The target is a DUF493 domain-containing protein from a Xanthomonadales bacterium, with the sequence: MTEILSGEGYEFPCEIPLIAFGPAGSDFPSQVEAALVAAGGQRTASVVSTRDSSGGRWQSVKVPLWIGDRAELERLYAVLASVPGVKARL

The starting design is a minibinder of 88 residues: NFKKFFFKLLRELSKETGGDSYLGEIPDLIEEHEFPPEIEFEKKSKNEYEIKVGVKIDGKERYLIINVTKEEFEKARELYKKLWKEYQ

The two are predicted to dock like this:
């Protein structure tokens, strides 16, 4: 059972960016967003954003979601682990 | 300074296990965050190893979870002990 560090200051519902780290290129961000949405994640008006590593082979993908409670956050965070190519998640 | 220690751990680990792996590039993707001194090394299953680090984002505490190979995991634990002594 992997427990997310829940800051005592989270007041649900709230917008929380879920972040995945993986290979550069356009496929990975689409796969991350699609997996989260398919699992029931609710997108907000905030855009999906990416940032490449200095070497250009890796990227971070930030997906802002409307999160209703701690259990939903932990479940969606676990969904990131199933995305092909994910090397780290935050 | 735990952040400095953690980034050094990742860069050294990358050098010792593959040179230009994602481990050496993670620091520049996360350098804007604060890292309280919380790190765990977890074997999830036979082929699933994770390094779990506390991160503070916008005043909220979360985990950065890094997927690593068995070789990276074992080396990371060795490096952690060595580097931690240097920082104490």
């Amino acid at each position: 059972m992997t427990e997310i560090l829940s800051g005592e200051g989270y007041e649900f519902p709230c917008e929380i960016p879920l972040i995945a780290f993986g290979p550069a290129g356009s496929d990975f961000p689409s796969q991350v967003e699609a997996a989260l949405v398919a699992a029931g994640g609710q997108r907000t008006a905030s855009v999906v954003s990416t940032r490449d590593s200095s070497g250009g082979r890796w990227q971070s993908v930030k997906v802002p979601l409307w999160i209703g409670d701690r259990a939903e956050l932990e479940r969606l965070y676990a969904v990131l682990a199933s995305v092909p190519g994910v090397k780290a998640r935050l | 300074n735990f952040k400095k220690f953690f980034f050094k751990l990742l860069r050294e680990l990358s050098k010792e296990t593959g040179g230009d792996s994602y481990l050496g590039e993670i620091p520049d993707l996360i350098e804007e965050h604060e890292f309280p001194p919380e790190i765990e090394f977890e074997k999830k299953s036979k082929n699933e190893y994770e390094i779990k680090v506390g991160v503070k984002i916008d005043g909220k505490e979360r985990y950065l979870i890094i997927n690593v190979t068995k070789e990276e995991f074992e080396k990371a634990r060795e490096l952690y002990k060595k580097l931690w002594k240097e920082y104490q």

The site centers on the target's sheet and neighboring loops. The binder's third strand pairs with the target's last strand, through backbone hydrogen bonds from binder I65 and N67 to target R89 and K87. Binder V55, I57, R62 and L64 gather around the target's last residue, L90. The binder's second helix lies across target F21 and the stretch from R51 to Q59.

Nothing here has been tested at the bench: the structures and all effects on binding are a model's predictions. Each candidate makes one swap in the parent sequence, meaning the best design so far, and is compared with it.

## Candidate 1: R62→E

Binder R62, on the third strand, rests against target Y10 and L90 and hydrogen-bonds to the backbone of target P17 and L90. The swap to glutamate is computed to be strongly unfavorable. E62 touches Y10 and hydrogen-bonds to it, but loses the backbone bonds and the L90 contact. Arginine can donate hydrogen bonds to backbone oxygens while a carboxylate cannot, which probably accounts for much of the loss. R62 stays.

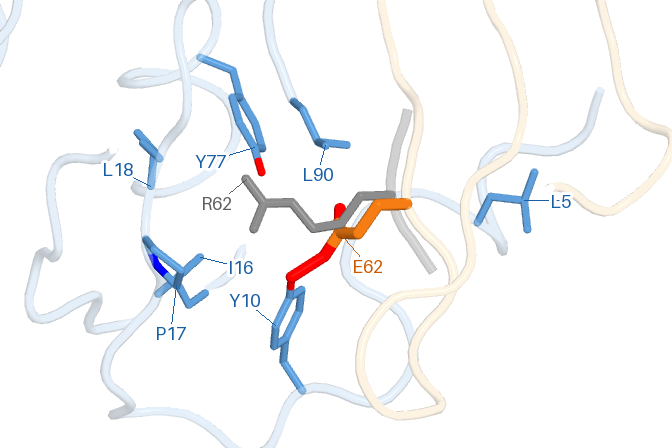
R62→E, with the old side chain in gray, the new one in orange and target residues, including Y10, P17 and L90, in blue. Only one of the repeated predictions is pictured each time, with dashes for its possible hydrogen bonds; the text goes by what most predictions agree on, which may be fewer bonds.

## Candidate 2: V55→F

On the binder's second strand, V55 lies against target L90. With phenylalanine here, the candidate scores far below the parent sequence and is dropped. F55 still meets L90, but binder E61 now sits near the like-charged target E8, and binder L29 loses its backbone hydrogen bond to target R51. The ring may be too bulky for this space, shifting the binder on its site.

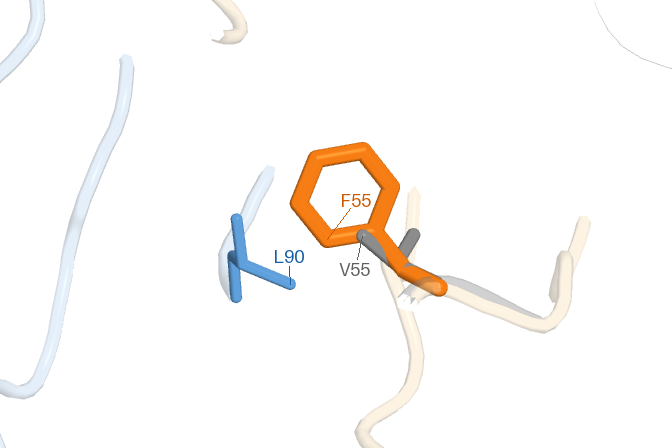
V55→F beside target L90.

## Candidate 3: E42→A

E42, on the binder's first strand, only grazes target T2. Trimming it to alanine is predicted to make little difference. A42 has no lasting contact with the target, and binder L29 trades its backbone hydrogen bond to target R51 for packing against that residue. The glutamate seems to contribute little, and the parent sequence is unchanged.

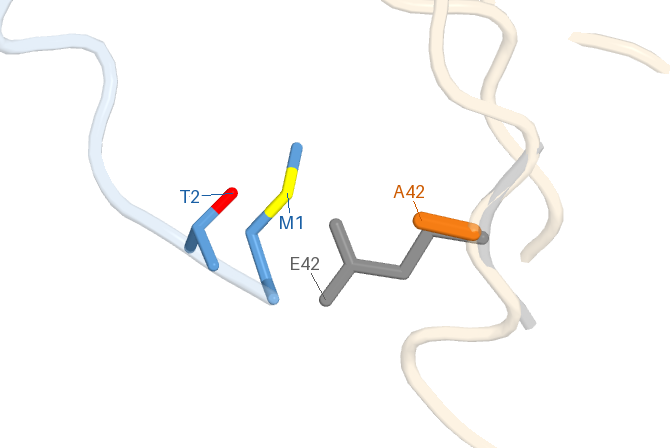
E42→A near target M1 and T2.

## Candidate 4: R62→W

Tryptophan replaces the binder arginine that contacts target Y10 and L90 and bonds to the backbone of P17 and L90. This candidate is predicted to bind worse and is not kept. W62 spreads over target L5, Y10, I16, L73 and Y77 and hydrogen-bonds to Y10. That broad, largely hydrophobic contact apparently cannot make up for the arginine's bonds to the target backbone.

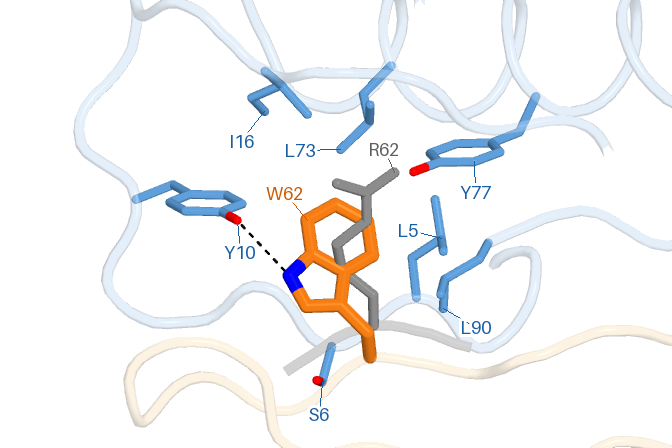
R62→W among target L5, Y10, I16, L73 and Y77.

## Candidate 5: E42→D

This swap shortens binder E42, with its faint contact to target T2, while preserving the charge. The computed effect is neutral, so E42 remains. Like alanine, aspartate finds no consistent partner on the target, which suggests that the position lies outside the working interface.

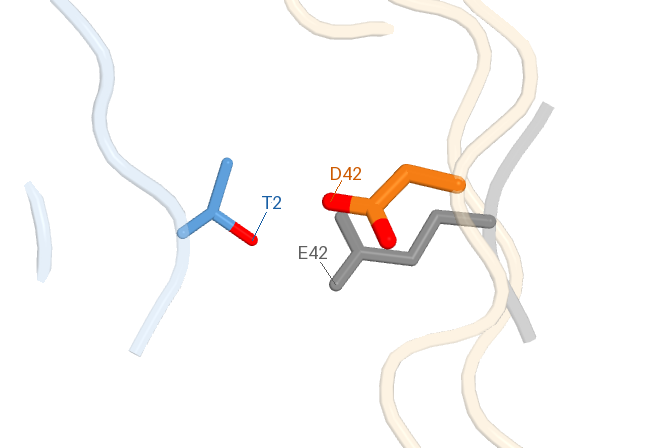
E42→D next to target T2.

## Candidate 6: R62→I

Here a branched hydrocarbon takes the place of binder R62, which reaches past target Y10 to the backbone of P17 and L90. The result scores below the parent sequence, and arginine is retained. I62 touches target S6 and L90, but its side chain cannot form hydrogen bonds. Packing against L90 therefore appears to be only part of what this position supplies.

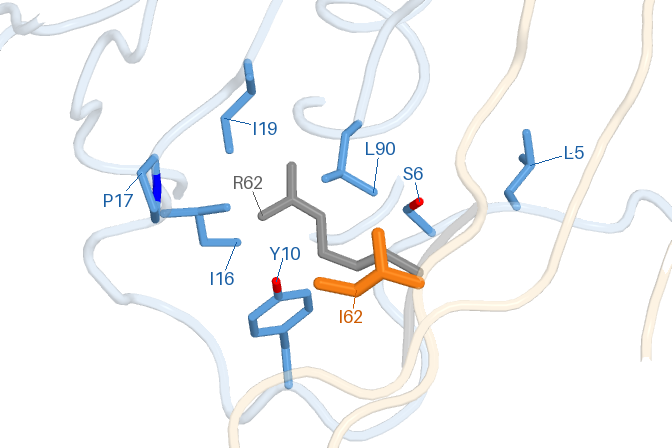
R62→I with target S6, Y10, P17 and L90.

## Candidate 7: R62→D

Aspartate is substituted for binder R62, the neighbor of target Y10 and backbone partner of P17 and L90. The swap is expected to hurt badly and is discarded. D62 hydrogen-bonds to target Y10 and Y77 instead of the backbone. Both acids fare worse than tryptophan or isoleucine, so a negative charge near backbone oxygens likely adds a penalty beyond the lost bonds.

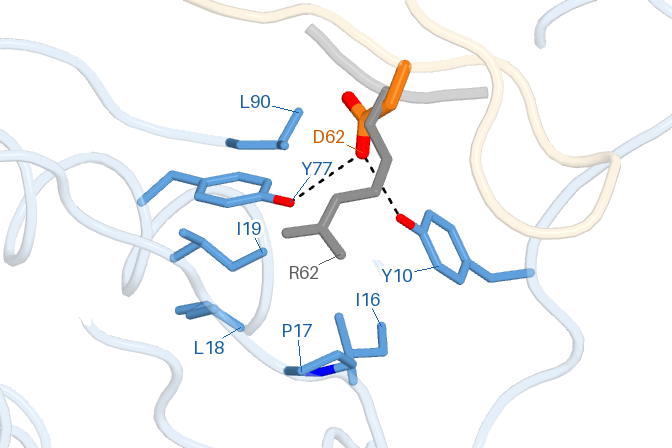
R62→D with target Y10, P17, Y77 and L90.

## Candidate 8: N67→Y

Farther along the binder's third strand, N67 pairs backbone to backbone with target K87, leans on that residue and hydrogen-bonds to the backbone of target V86. With tyrosine in its place, the design is predicted to bind better and becomes the parent sequence.

Y67 preserves the strand pairing and lays its ring across target A81, V86, K87, A88 and R89. The bond to V86 disappears, as does a salt bridge between binder E50 and target R89. Small hydrophobic residues and the aliphatic stems of lysine and arginine make a good bed for a ring, and covering them plausibly outweighs those losses.

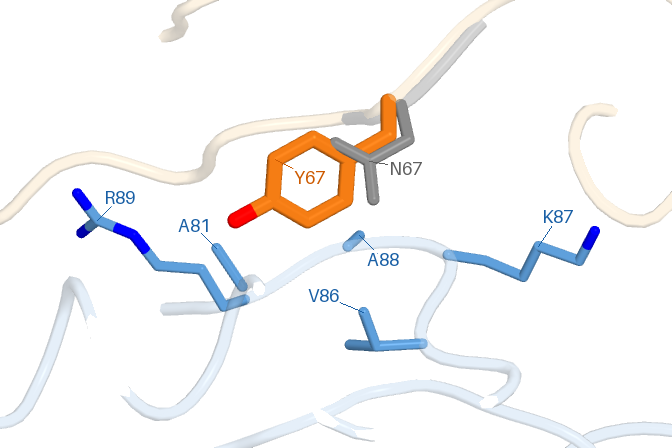
N67→Y against target A81, V86, K87, A88 and R89.

## Candidate 9: L64→F

Binder L64, also on the third strand, touches target F21 and L90. Phenylalanine scores about level with it and is not adopted. F64 keeps those neighbors and adds target A88 and R89. Elsewhere, binder Y63 gains a backbone hydrogen bond to R89, while binder D20 loses its salt bridge to target R57. Gains and losses may cancel, or leucine may already fill the space well enough.

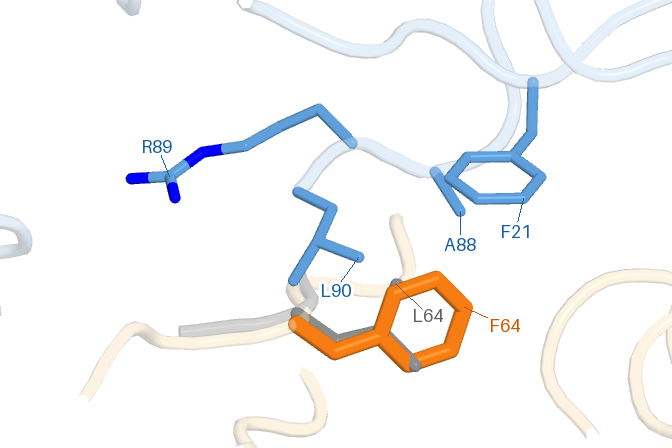
L64→F with target F21, A88, R89 and L90.

## Candidate 10: Y67→F

This swap removes the hydroxyl from binder Y67, whose ring covers target A81 and V86 through R89. Predicted binding is essentially unchanged, and tyrosine stays. F67 covers the same residues and still pairs with target K87, and binder Y63 picks up a backbone hydrogen bond to R89. The comparison points to the ring as the useful part of tyrosine.

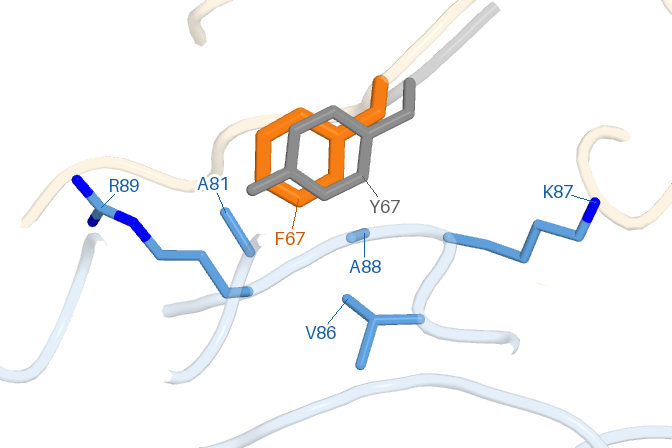
Y67→F over target A81, V86, K87, A88 and R89.

## Candidate 11: L29→V

From the binder's second helix, L29 nestles among target F21, D52, S53, W58 and Q59. Valine is computed to be unfavorable, so leucine is kept. V29 gains target S60 but no longer reaches W58 or Q59. Binder I30 and L64 also leave target F21, although binder I26 now meets it, and the salt bridge from binder E32 to target R51 breaks. A shorter, beta-branched side chain, less suited to a helix, may change how this whole segment sits.

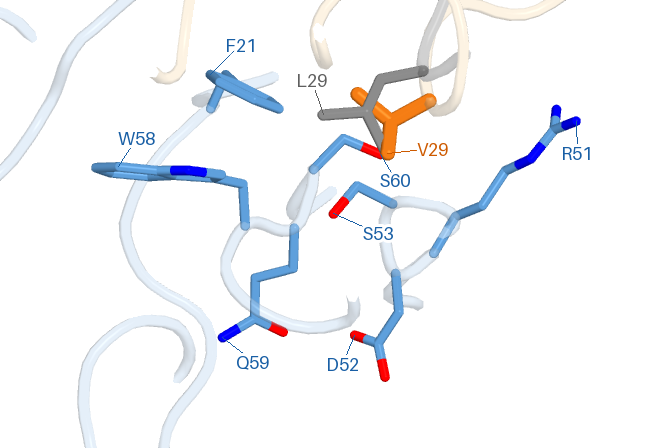
L29→V among target F21, D52, S53, W58, Q59 and S60.

## Candidate 12: Y67→D

A small acid replaces binder Y67 on the patch formed by target A81 and V86 through R89. The candidate scores below the parent sequence and goes no further. D67 holds on to target K87 and forms a salt bridge with R89, as does binder E50 once more. However, the wider packing is gone, and binder L29 slips off target W58. Complementary charge seems a poor substitute for covering this surface.

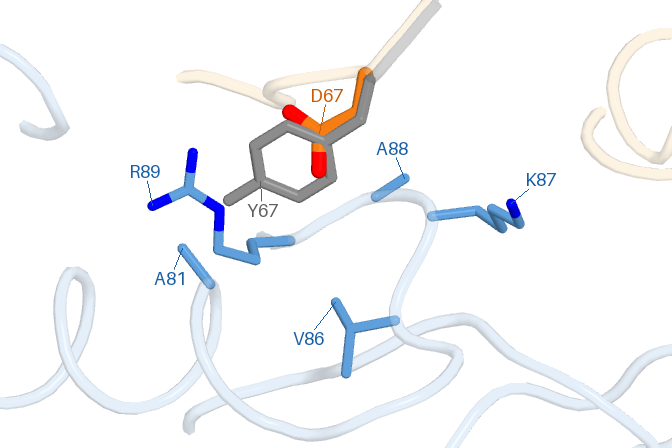
Y67→D with target A81, V86, K87, A88 and R89.

## Candidate 13: Y67→Q

Binder Y67, paired with target K87 and lying over A81, V86, A88 and R89, is changed to glutamine. This is expected to hurt, and Y67 carries forward. Q67 behaves much like the original asparagine, pairing with K87, resting on it and bonding to the V86 backbone, while binder E50 regains its salt bridge to R89. Restoring that polar arrangement at the cost of the ring supports the view that packing matters more here.

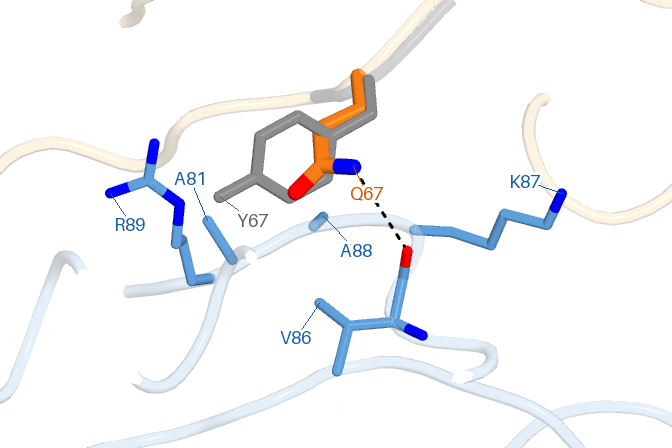
Y67→Q beside target A81, V86, K87, A88 and R89.

## Candidate 14: K52→Q

In the parent sequence, K52 on the binder's second strand just brushes target I4. Glutamine leaves the prediction about where it was, so the swap is not taken up. Q52 settles more fully against I4, and binder Y63 gains a backbone hydrogen bond to target R89. Neither the lysine's charge nor this extra contact appears to count for much.

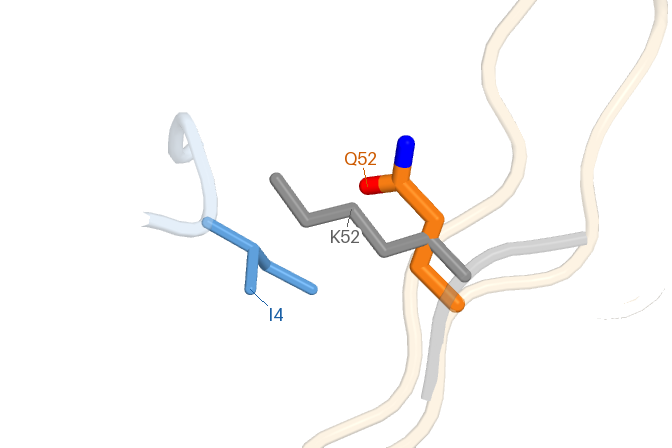
K52→Q next to target I4.

## Candidate 15: E25→L

Binder E25, on the second helix, lies against target S53 and W58, hydrogen-bonds to S53 and forms a salt bridge with target R57. The leucine version is predicted to bind worse and is set aside. L25 retains the packing but can make neither polar interaction. The carboxylate is thus the likely source of this position's value, fitting for a target loop that offers a hydroxyl and a positive charge.

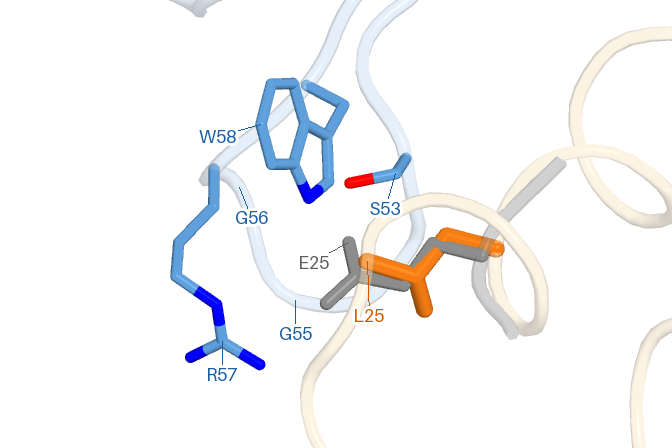
E25→L with target S53, R57 and W58.

## Candidate 16: Y22→F

Y22 projects from the binder's second helix toward target W58 and K87. Removing its hydroxyl is computed to be favorable, and this candidate becomes the parent sequence.

Binder F22 keeps both neighbors and also reaches target F21 and A88. The adjoining binder loop adjusts: S21 hydrogen-bonds to target W58, while D20 rests on W58 and switches its salt bridge from target R57 to K87. With no hydroxyl needing water or a polar partner, the ring may settle deeper into this hydrophobic patch. The loop's new contacts could share in the benefit.

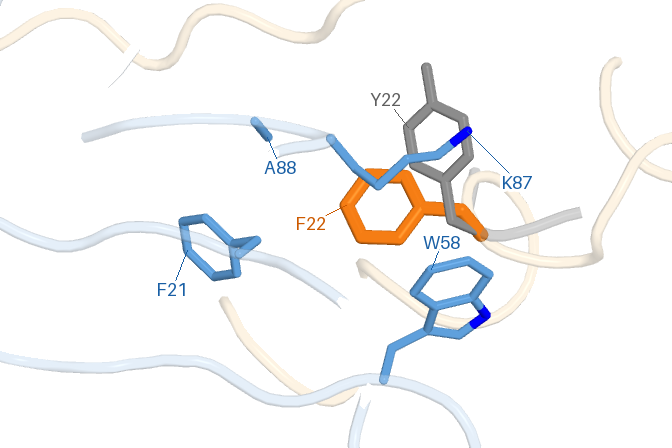
Y22→F among target F21, W58, K87 and A88.

## Candidate 17: L29→Y

Tyrosine replaces binder L29, which contacts target F21, D52, S53, W58 and Q59 and makes a backbone hydrogen bond to R51. It scores below leucine, which remains in place. Y29 adds hydrogen bonds to the target backbone at R51, S53 and W58, but stops packing against D52 and W58. Binder D28 loses its bonds to target S54, and binder D20 leaves W58. New contacts from binder E38 and Y63 to target I4 and S6 apparently do not compensate. Since valine also falls short, the site probably favors leucine's size and shape.

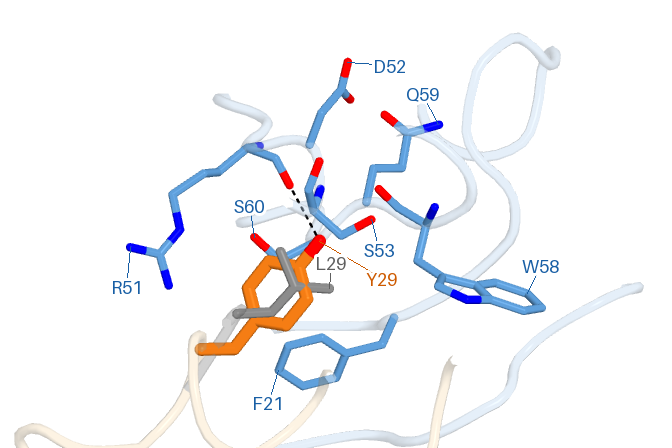
L29→Y with target F21, R51, S53, W58 and Q59.

## Candidate 18: E25→D

This swap shortens binder E25, the partner of target S53, R57 and W58. The computed result is about even, and the parent sequence stands. D25 gives up S53 but keeps the R57 salt bridge, and it both touches and hydrogen-bonds to W58. Set beside the leucine result, this suggests that an acidic group matters more than its exact reach.

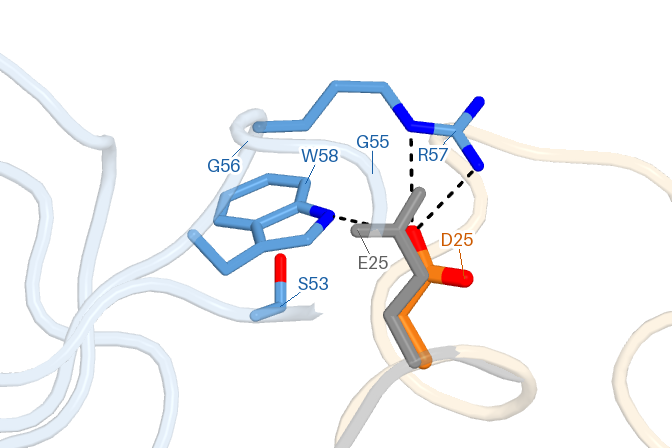
E25→D beside target S53, R57 and W58.

## The resulting design

The best design is candidate 16, which carries N67→Y + Y22→F and is predicted to bind far better than the starting design, with a confidently modelled interface.

Its sequence is: NFKKFFFKLLRELSKETGGDSFLGEIPDLIEEHEFPPEIEFEKKSKNEYEIKVGVKIDGKERYLIIYVTKEEFEKARELYKKLWKEYQ

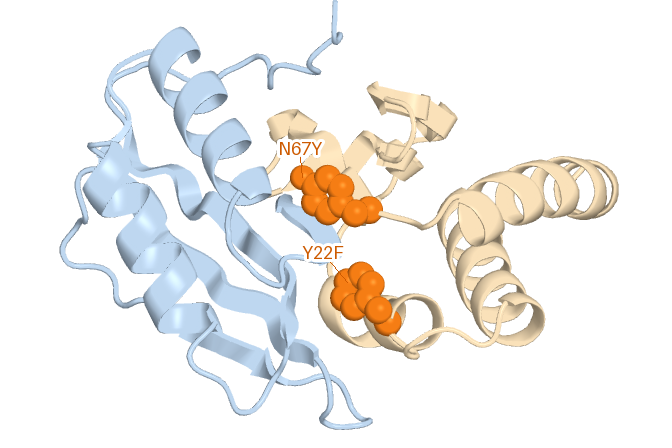
The whole final complex, with the target in pale blue, the binder in pale orange and the side chains that differ from the start as orange spheres.

## What this target wants

The predictions favor a binder that pairs a strand with target K87 through R89 and sets a helix against target F21 and W58. Both gains come from aromatic side chains flanking target K87 and A88. Binder position 67 does best with tyrosine or phenylalanine, ahead of the amides and acid tried there. At position 22, phenylalanine is preferred to tyrosine.

Polar chemistry is favored at binder position 62, where arginine bonds to the backbone of target P17 and L90, and at position 25, where either acid can pair with target R57. Size appears decisive at binder positions 29 and 55, which favor leucine and valine respectively. Position 64 accepts leucine or phenylalanine, and the swaps tried at 42 and 52 change little.

The largest predicted penalties come from an acid at binder position 62 or phenylalanine at 55. Hydrophobic replacements for binder R62 or E25 are also best avoided, as are valine and tyrosine at 29, even when they bring new contacts.